Target, a RimK-like ATPgrasp N-terminal domain-containing protein from a Candidatus Bathyarchaeota archaeon: MNYKYAVCAQPLIGHIATYKAFFGKCDSNDEKVNEISKKVYETFKIPICKLHMQHVDGETYLCGLQHLTLEEISPSDISAISSHISAILGRGEFN

Starting nanobody: QVQLQESGGGLVQPGGSLRLSCAASGTIGNILLLGWYRQAPGKERELVASILINGTTLYAESVEGRFTISRDNVKNTLYLQMNSLKPEDTAMYYCRDILGGSWGQGTQVTVSS

Predicted complex (target, then binder):
């Protein structure tokens, strides 16, 4: 499934970054990025995707959402997925 | 999305074994996450075993050591070998692409003394 979302209310003058998101979490320390990722997962129930976000004047906006291809999934991504599946199986919490 | 069809369920005594099969309508070798779920009467469906594209297998604590998930990418079939069956294992069993597959009709496993 491929689609894009545009939620920017201002000119495209900010920096656009792309994040791999797994079950509402990104490999990022940015609290706003992870908050957006969580909301996207809760809303659309898409467990694995790329999120495109614009960073402008200390604010972060979702600008697009695309599927993640198998070629884009790294060994560290598989570890993150495995941790989430282990939590579903009742063997631990996935943080 | 490939279609997945469960079979191999039945009635078995405690301590017995069953092998469930999950036949796919197409290629499963490129599916990232395949799994077996079960649903006992009056309970929610629960994941009990998963196999990842890299061959990693993960199991619920309640079945680890007794159940083995495997797949045959040539035959496009997922398996669940269930050994040392207990009455608590009685449930409808479903196989699924965990990341968005449809639910099949399932196959009933009944373990009765």
């Amino acid at each position: 499934m491929n689609y894009k979302y545009a939620v920017c209310a201002q000119p495209l003058i900010g920096h656009i970054a792309t994040y791999k998101a797994f079950f509402g979490k990104c490999d990022s320390n940015d609290e706003k990025v992870n908050e957006i990722s969580k909301k996207v997962y809760e809303t659309f129930k898409i467990p694995i995707c790329k999120l495109h976000m614009q960073h402008v004047d200390g604010e972060t906006y979702l600008c697009g959402l695309q599927h993640l291809t198998l070629e884009e999934i790294s060994p560290s991504d598989i570890s993150a997925i495995s941790s989430h599946i282990s939590a579903i199986l009742g063997r631990g919490e996935f943080n | 999305q490939v279609q997945l069809q469960e079979s191999g369920g039945g009635l078995v005594q405690p301590g017995g074994s069953l092998r469930l099969s999950c036949a796919a309508s197409g290629t499963i070798g490129n599916i990232l996450l395949l799994g077996w779920y079960r649903q006992a009467p009056g309970k929610e469906r629960e994941l009990v075993a998963s196999i990842l594209i890299n061959g990693t297998t993960l199991y619920a604590e309640s079945v680890e050591g007794r159940f083995t998930i495997s797949r045959d990418n040539v035959k496009n079939t997922l398996y669940l070998q269930m050994n040392s069956l207990k009455p608590e294992d009685t449930a409808m069993y479903y196989c699924r692409d965990i990341l968005g597959g449809s639910w099949g009709q399932g196959t009933q496993v009944t373990v009765s003394s």

The site was a largely hydrophobic surface built from target helices, loops and a strand. At the start, nanobody Leu33, Leu47, Leu52 and Leu58 covered the target helix running through Ile81, Ser82, Ile85 and Leu89. Nanobody Leu32 lay against target Ile73, and Leu99 against target Phe23, Pro47 and Ile48.

Numbering is sequential along each chain and follows no antibody scheme. All structures and rankings were predictions of the interface, and none was checked by experiment. Each variant was compared with the working design, the best up to that point.

## Variant 1

Leu33→Gln in CDR1 with Tyr59→Phe in CDR2 ranked far worse, and no reliable complex was predicted. Leu33 had rested on target Ile81 and Ile85, where a polar amide would probably fit poorly. Tyr59, which only grazed target Leu89, lost its hydroxyl at the same time, so the cause was not isolated.

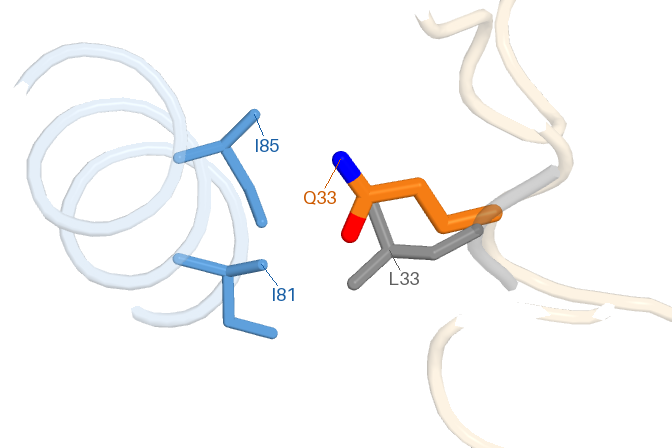
Leu33→Gln overlaid on the earlier pose near target Ile81 and Ile85, with the old side chain gray, the new one orange and target residues blue. The close-ups each come from a single predicted structure, whose polar contacts are dashed; the text follows the consensus of the predictions, so the two can differ.

## Variant 2

Asn30→Leu and Leu33→Tyr in CDR1, Asn54→Arg in CDR2 and Leu99→Ile in CDR3 together ranked far worse. The nanobody could not be placed with confidence. Asn30 and Asn54 had only brushed target Leu70 and Ile78, and isoleucine preserved the greasy character of position 99. A bulky tyrosine against target Ile81 and Ile85 was one plausible culprit.

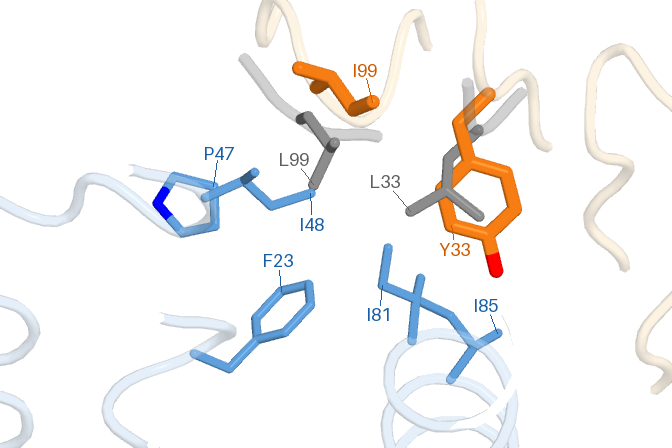
Leu99→Ile and Leu33→Tyr overlaid on the earlier pose, with target Phe23, Pro47, Ile48, Ile81 and Ile85.

## Variant 3

Combining Asn30→Met, Leu58→Tyr in CDR2, and Ile98→Tyr and Leu99→Ile in CDR3 gave a design that ranked worse. Met30 settled on target Leu70, Tyr98 reached target Leu89 and Phe94, and Ile99 kept the leucine's partners. Position 58 moved from target Ser82 and Ile85 to Ser86 and Leu89.

The nanobody shifted, its Arg96 engaging target Phe94 while Leu32 left target Ile73 and Leu33 left target Ile81. The new contacts apparently did not repay those losses.

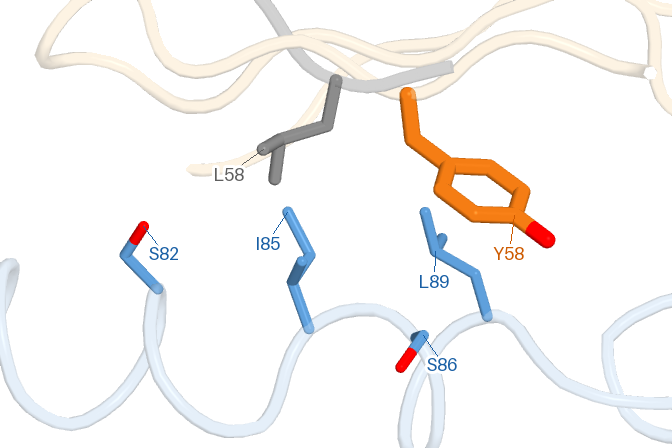
Leu58→Tyr beside target Ser82, Ile85, Ser86 and Leu89.

## Variant 4

Leu33→Arg with Ile53→Val in CDR2 ranked far worse and yielded no dependable binding mode. Valine merely shortened a side chain at the fringe of target Leu70 and Ile78. The likelier problem was the charge introduced against target Ile81 and Ile85, which cannot compensate for stripping water from an arginine.

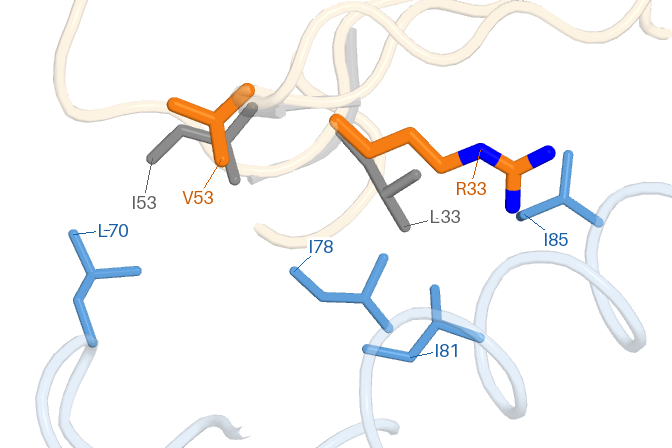
Leu33→Arg and Ile53→Val overlaid on the earlier pose, with target Leu70, Ile78, Ile81 and Ile85.

## Variant 5

The CDR2 pair Ser50→Pro and Tyr59→Asp also ranked far worse, leaving the pose uncertain. The original residues had only lightly touched target Ile85 and Leu89, so lost contacts explained little. Proline may have distorted the nanobody's backbone, or aspartate may have been unwelcome near the hydrophobic helix face.

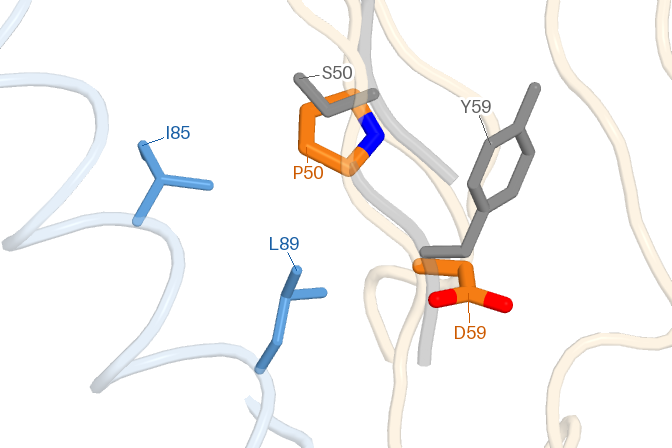
Ser50→Pro and Tyr59→Asp with target Ile85 and Leu89.

## Variant 6

With Asn54→Asp and Thr56→Phe, both in CDR2, the design ranked far worse and had no trustworthy placement. Asn54 had skimmed target Ile78, and Thr56 had made no consistent contact. The contacts did not account for so large a drop.

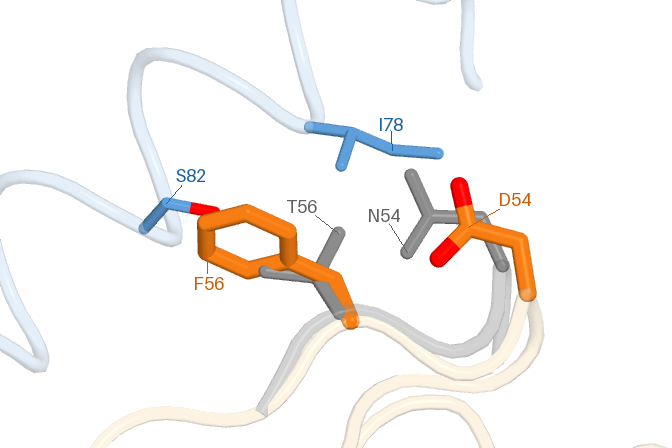
Thr56→Phe and Asn54→Asp overlaid on the earlier pose, near target Ile78 and Ser82.

## Variant 7

Leu32→Glu in CDR1 with Asn54→Asp ranked far worse. The prediction did not settle on a complex. Leu32 had covered target Ile73, and the pair put negative charges near that residue and target Ile78, probably a poor match for such nonpolar neighbors.

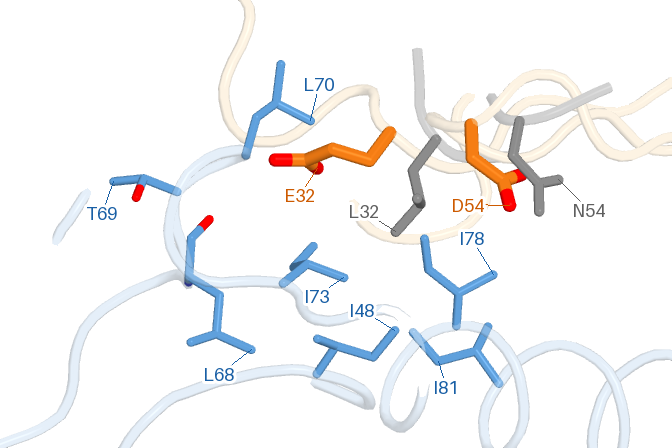
Leu32→Glu and Asn54→Asp with target Ile48, Leu68, Thr69, Leu70, Ile73, Ile78 and Ile81.

## Variant 8

Leu58→Gln with Leu99→Ile ranked better, and both were carried into the working design. Gln58 kept the leucine's contact with target Ser82 and Ile85 while adding hydrogen bonds to the Ser82 backbone and the Ser82 and Ser86 side chains. Ile99 held target Phe23 and Ile48 but let go of Pro47, and nanobody Leu33 lost target Ile81.

Glutamine seemed well suited to this serine-bearing edge of the helix, although it was never tested alone.

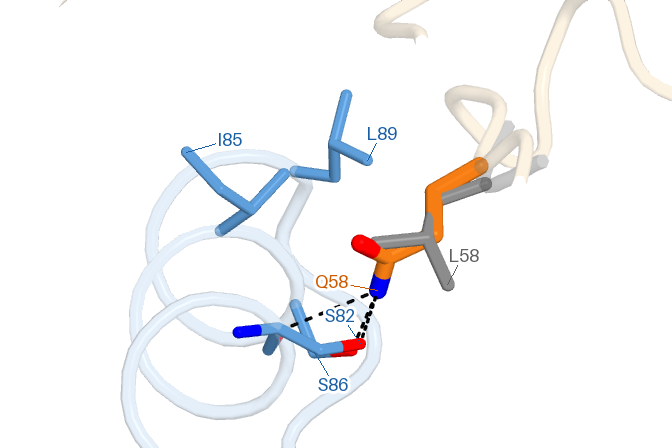
Leu58→Gln beside target Ser82, Ile85, Ser86 and Leu89.

## Variant 9

Leu33→Lys with Asn54→Leu ranked far worse, with no credible docking. Leu33 had still been covering target Ile85, and lysine, like glutamine and arginine before it, brought a polar tip to a greasy spot. Replacing Asn54 at the edge of target Ile78 could also have contributed.

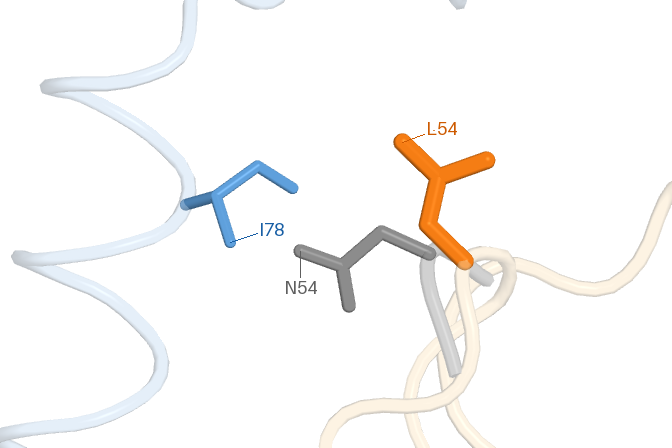
Asn54→Leu overlaid on the earlier pose, near target Ile78.

## Variant 10

A design carrying Leu32→Phe and Ile98→Asp ranked far worse. Where Leu32 had met target Ile73 and Ile81, Phe32 spread across target Ile48, Leu68, Thr69, Leu70 and Ile73. Asp98 pressed on target Pro47, which the isoleucine had only grazed.

The pose moved, and nanobody Ile99 lost target Ile48. The larger ring may have displaced CDR3, or the charge beside the proline may have been costly.

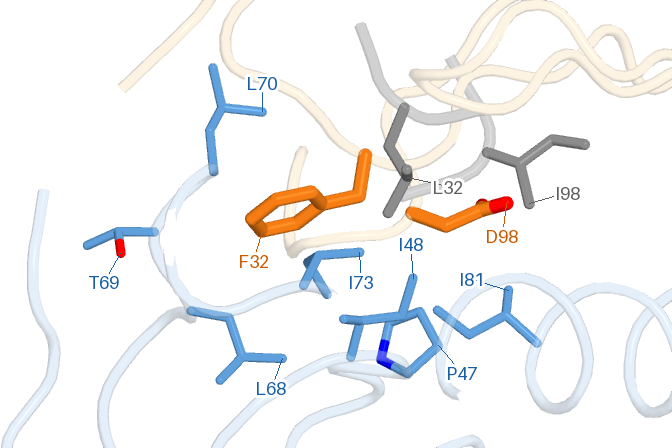
Leu32→Phe and Ile98→Asp with target Pro47, Ile48, Leu68, Thr69, Leu70, Ile73 and Ile81.

## Variant 11

Asn30→Glu, Leu32→Ile, Asn54→Gly and Ile99→Glu together ranked worse. Glu30 stayed marginal to target Leu70, and Gly54 made no steady contact. Ile32 traded target Ile81 for Ile48, while Glu99 gave up target Phe23 and hydrogen-bonded to His67.

As the nanobody shifted, its Gln58 lost a hydrogen bond to target Ser82, and a salt bridge between framework Glu64 and target Arg91 broke. These losses probably outweighed the new bond.

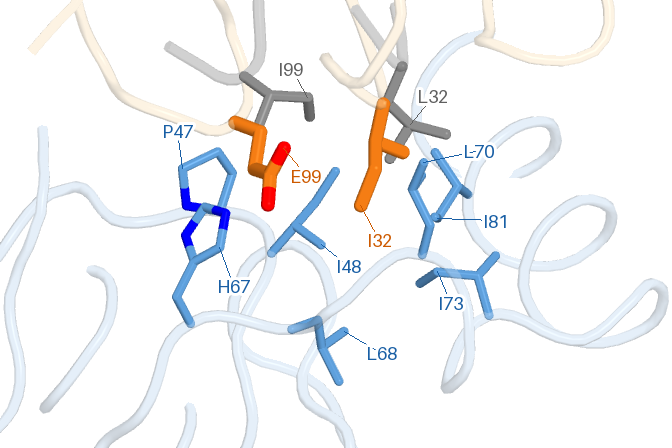
Leu32→Ile and Ile99→Glu with target Pro47, Ile48, His67, Leu68, Leu70, Ile73 and Ile81.

## Variant 12

Leu52→Phe in CDR2 with Gly101→Asp in CDR3 ranked worse. Phe52 added target Ile78 to the leucine's contacts with Ile81 and Ser82, and nanobody Ile99 reached target Pro47. Like the glycine, Asp101 found no regular partner. Loss of the salt bridge from nanobody Glu64 to target Arg91 may have offset the extra packing.

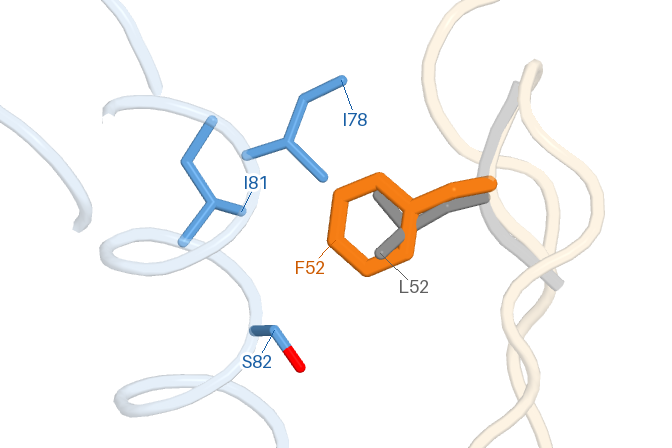
Leu52→Phe beside target Ile78, Ile81 and Ser82.

## Variant 13

Leu32→His, Leu33→Val, Ser50→Val and Ile99→Leu in combination ranked far worse, and no convincing pose emerged. Position 99 simply returned to its starting residue. Histidine added polarity against target Ile73 and Ile81, while the valines shortened one side chain and enlarged another beside target Ile85. Shape may have mattered there as well as hydrophobicity.

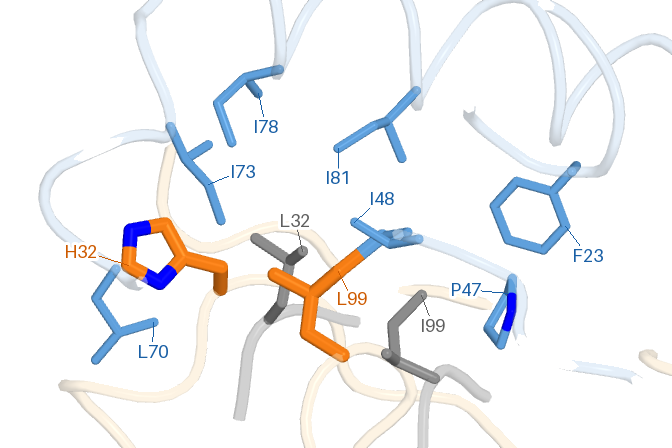
Leu32→His and Ile99→Leu with target Phe23, Pro47, Ile48, Leu70, Ile73, Ile78 and Ile81.

## Variant 14

Asn30→Arg alone ranked better and joined the working design. Asparagine had scarcely reached target Leu70, whereas arginine lay along it and formed a salt bridge with target Glu71. The gain belonged to this substitution, probably because a long chain with a positive tip suited the neighboring greasy and acidic residues.

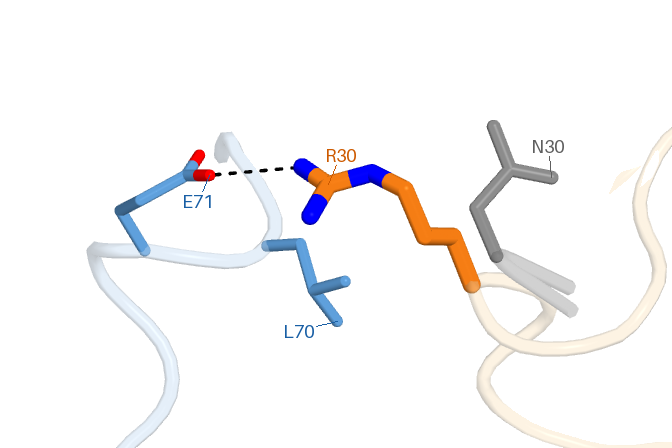
Asn30→Arg beside target Leu70 and Glu71.

## Variant 15

The reversion Arg30→Asn, paired with Ser50→Thr, ranked worse. The salt bridge to target Glu71 disappeared, and contact with Leu70 faded. Thr50 and nanobody Leu52 gained contact with target Ile85, Leu32 exchanged target Ile81 for Ile73, and Ile99 lost target Phe23. The drop was consistent with losing the arginine, leaving threonine's own effect unclear.

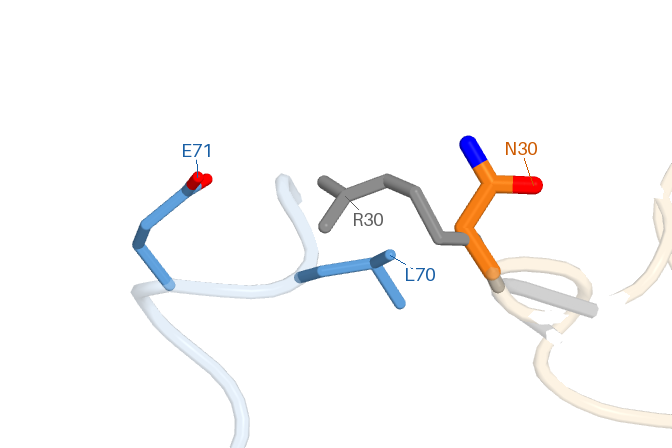
Arg30→Asn beside target Leu70 and Glu71.

## Variant 16

Ser50→Ile, Gln58→His, Tyr59→Met and Ile99→Phe ranked worse as a set. Ile50 met target Ile85 and Phe94, and Phe99 swapped target Phe23 for Leu70. His58 kept hydrogen bonds to the target's Ser82 and Ser86 side chains but not to the Ser82 backbone. Met59 lacked the backbone hydrogen bond that Tyr59 had been making to target Arg91.

Nanobody Tyr37 and Leu47 gained contacts at the target's C-terminus, but Arg30 left target Leu70 and Leu33 left target Ile85. Loosening CDR1 and losing the backbone bonds plausibly explained the decline.

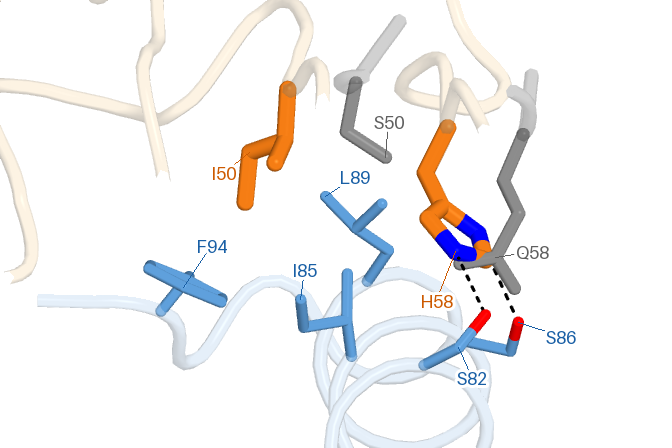
Gln58→His and Ser50→Ile with target Ser82, Ile85, Ser86, Leu89 and Phe94.

## Variant 17

Ile53→Leu with the CDR3 substitutions Ile99→Phe, Gly100→Tyr and Gly101→Asp ranked better, and all were kept. Leu53 maintained contact with target Leu70. Phe99 left target Phe23 and nestled among Ile48, Leu68, Thr69, Leu70 and Ile73. Where the glycines had made no lasting contact, Tyr100 brushed target His67 and Leu68, and Asp101 lay against target Ile46 and Pro47.

The pose shifted, bringing nanobody Leu47 onto target Ile85 and moving Leu32 from target Ile81 to Ile73. Target Ser82 lost its contact with nanobody Leu52 and its side-chain hydrogen bond to Gln58. Phe99 and Asp101 had each appeared in variants that ranked worse, so the benefit seemed to depend on their context.

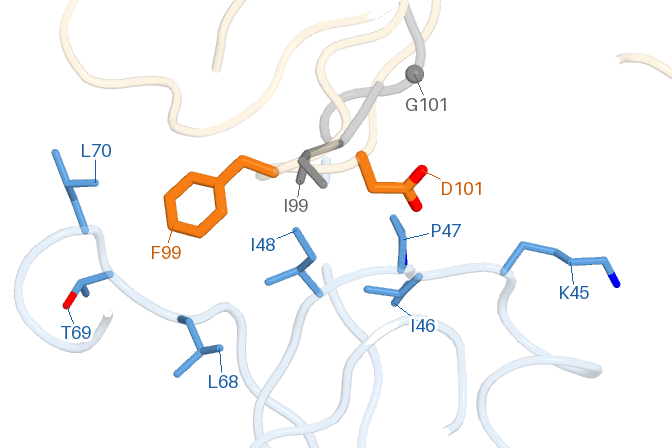
Ile99→Phe and Gly101→Asp with target Lys45, Ile46, Pro47, Ile48, Leu68, Thr69 and Leu70.

## The resulting design

Variant 17 was the best overall. It ranked far better than the start and had a confidently predicted interface, carrying Asn30→Arg, Ile53→Leu, Leu58→Gln, Leu99→Phe, Gly100→Tyr and Gly101→Asp.

Final nanobody: QVQLQESGGGLVQPGGSLRLSCAASGTIGRILLLGWYRQAPGKERELVASILLNGTTQYAESVEGRFTISRDNVKNTLYLQMNSLKPEDTAMYYCRDIFYDSWGQGTQVTVSS

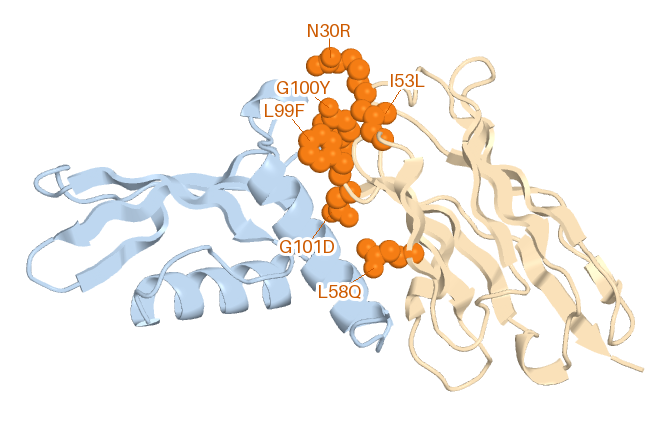
The whole final complex, with the target pale blue, the nanobody pale orange and side chains that differ from the start as orange spheres.

## What the target wanted

The predictions favored a hydrophobic center. Nanobody Leu32 covered target Leu70, Ile73 and Ile78, Leu53 met target Leu70, Leu33 met target Ile85, and framework Leu47 spanned target Ile85, Ile88 and Leu89. In CDR3, Ile98 covered target Phe23 and Pro47, while Phe99, alongside Tyr100 and Asp101, occupied the patch around target Ile48 and Leu70.

Around that center, they favored polar groups with specific partners. Arg30 paired with target Glu71, the only gain traced to a single substitution, and Gln58 bonded to the backbone of target Ser82. Glu64 and the Tyr59 backbone held target Arg91, and Arg96 bonded to the backbone of target Lys45.

They disfavored charges on the greasy face and extra bulk that came at the expense of existing contacts. Every variant that changed nanobody Leu32, Leu33, Ser50, Asn54 or Tyr59 ranked worse, most consistently by a large margin for Leu33. None of those substitutions was tested alone, but the predictions favored leaving these positions as they were.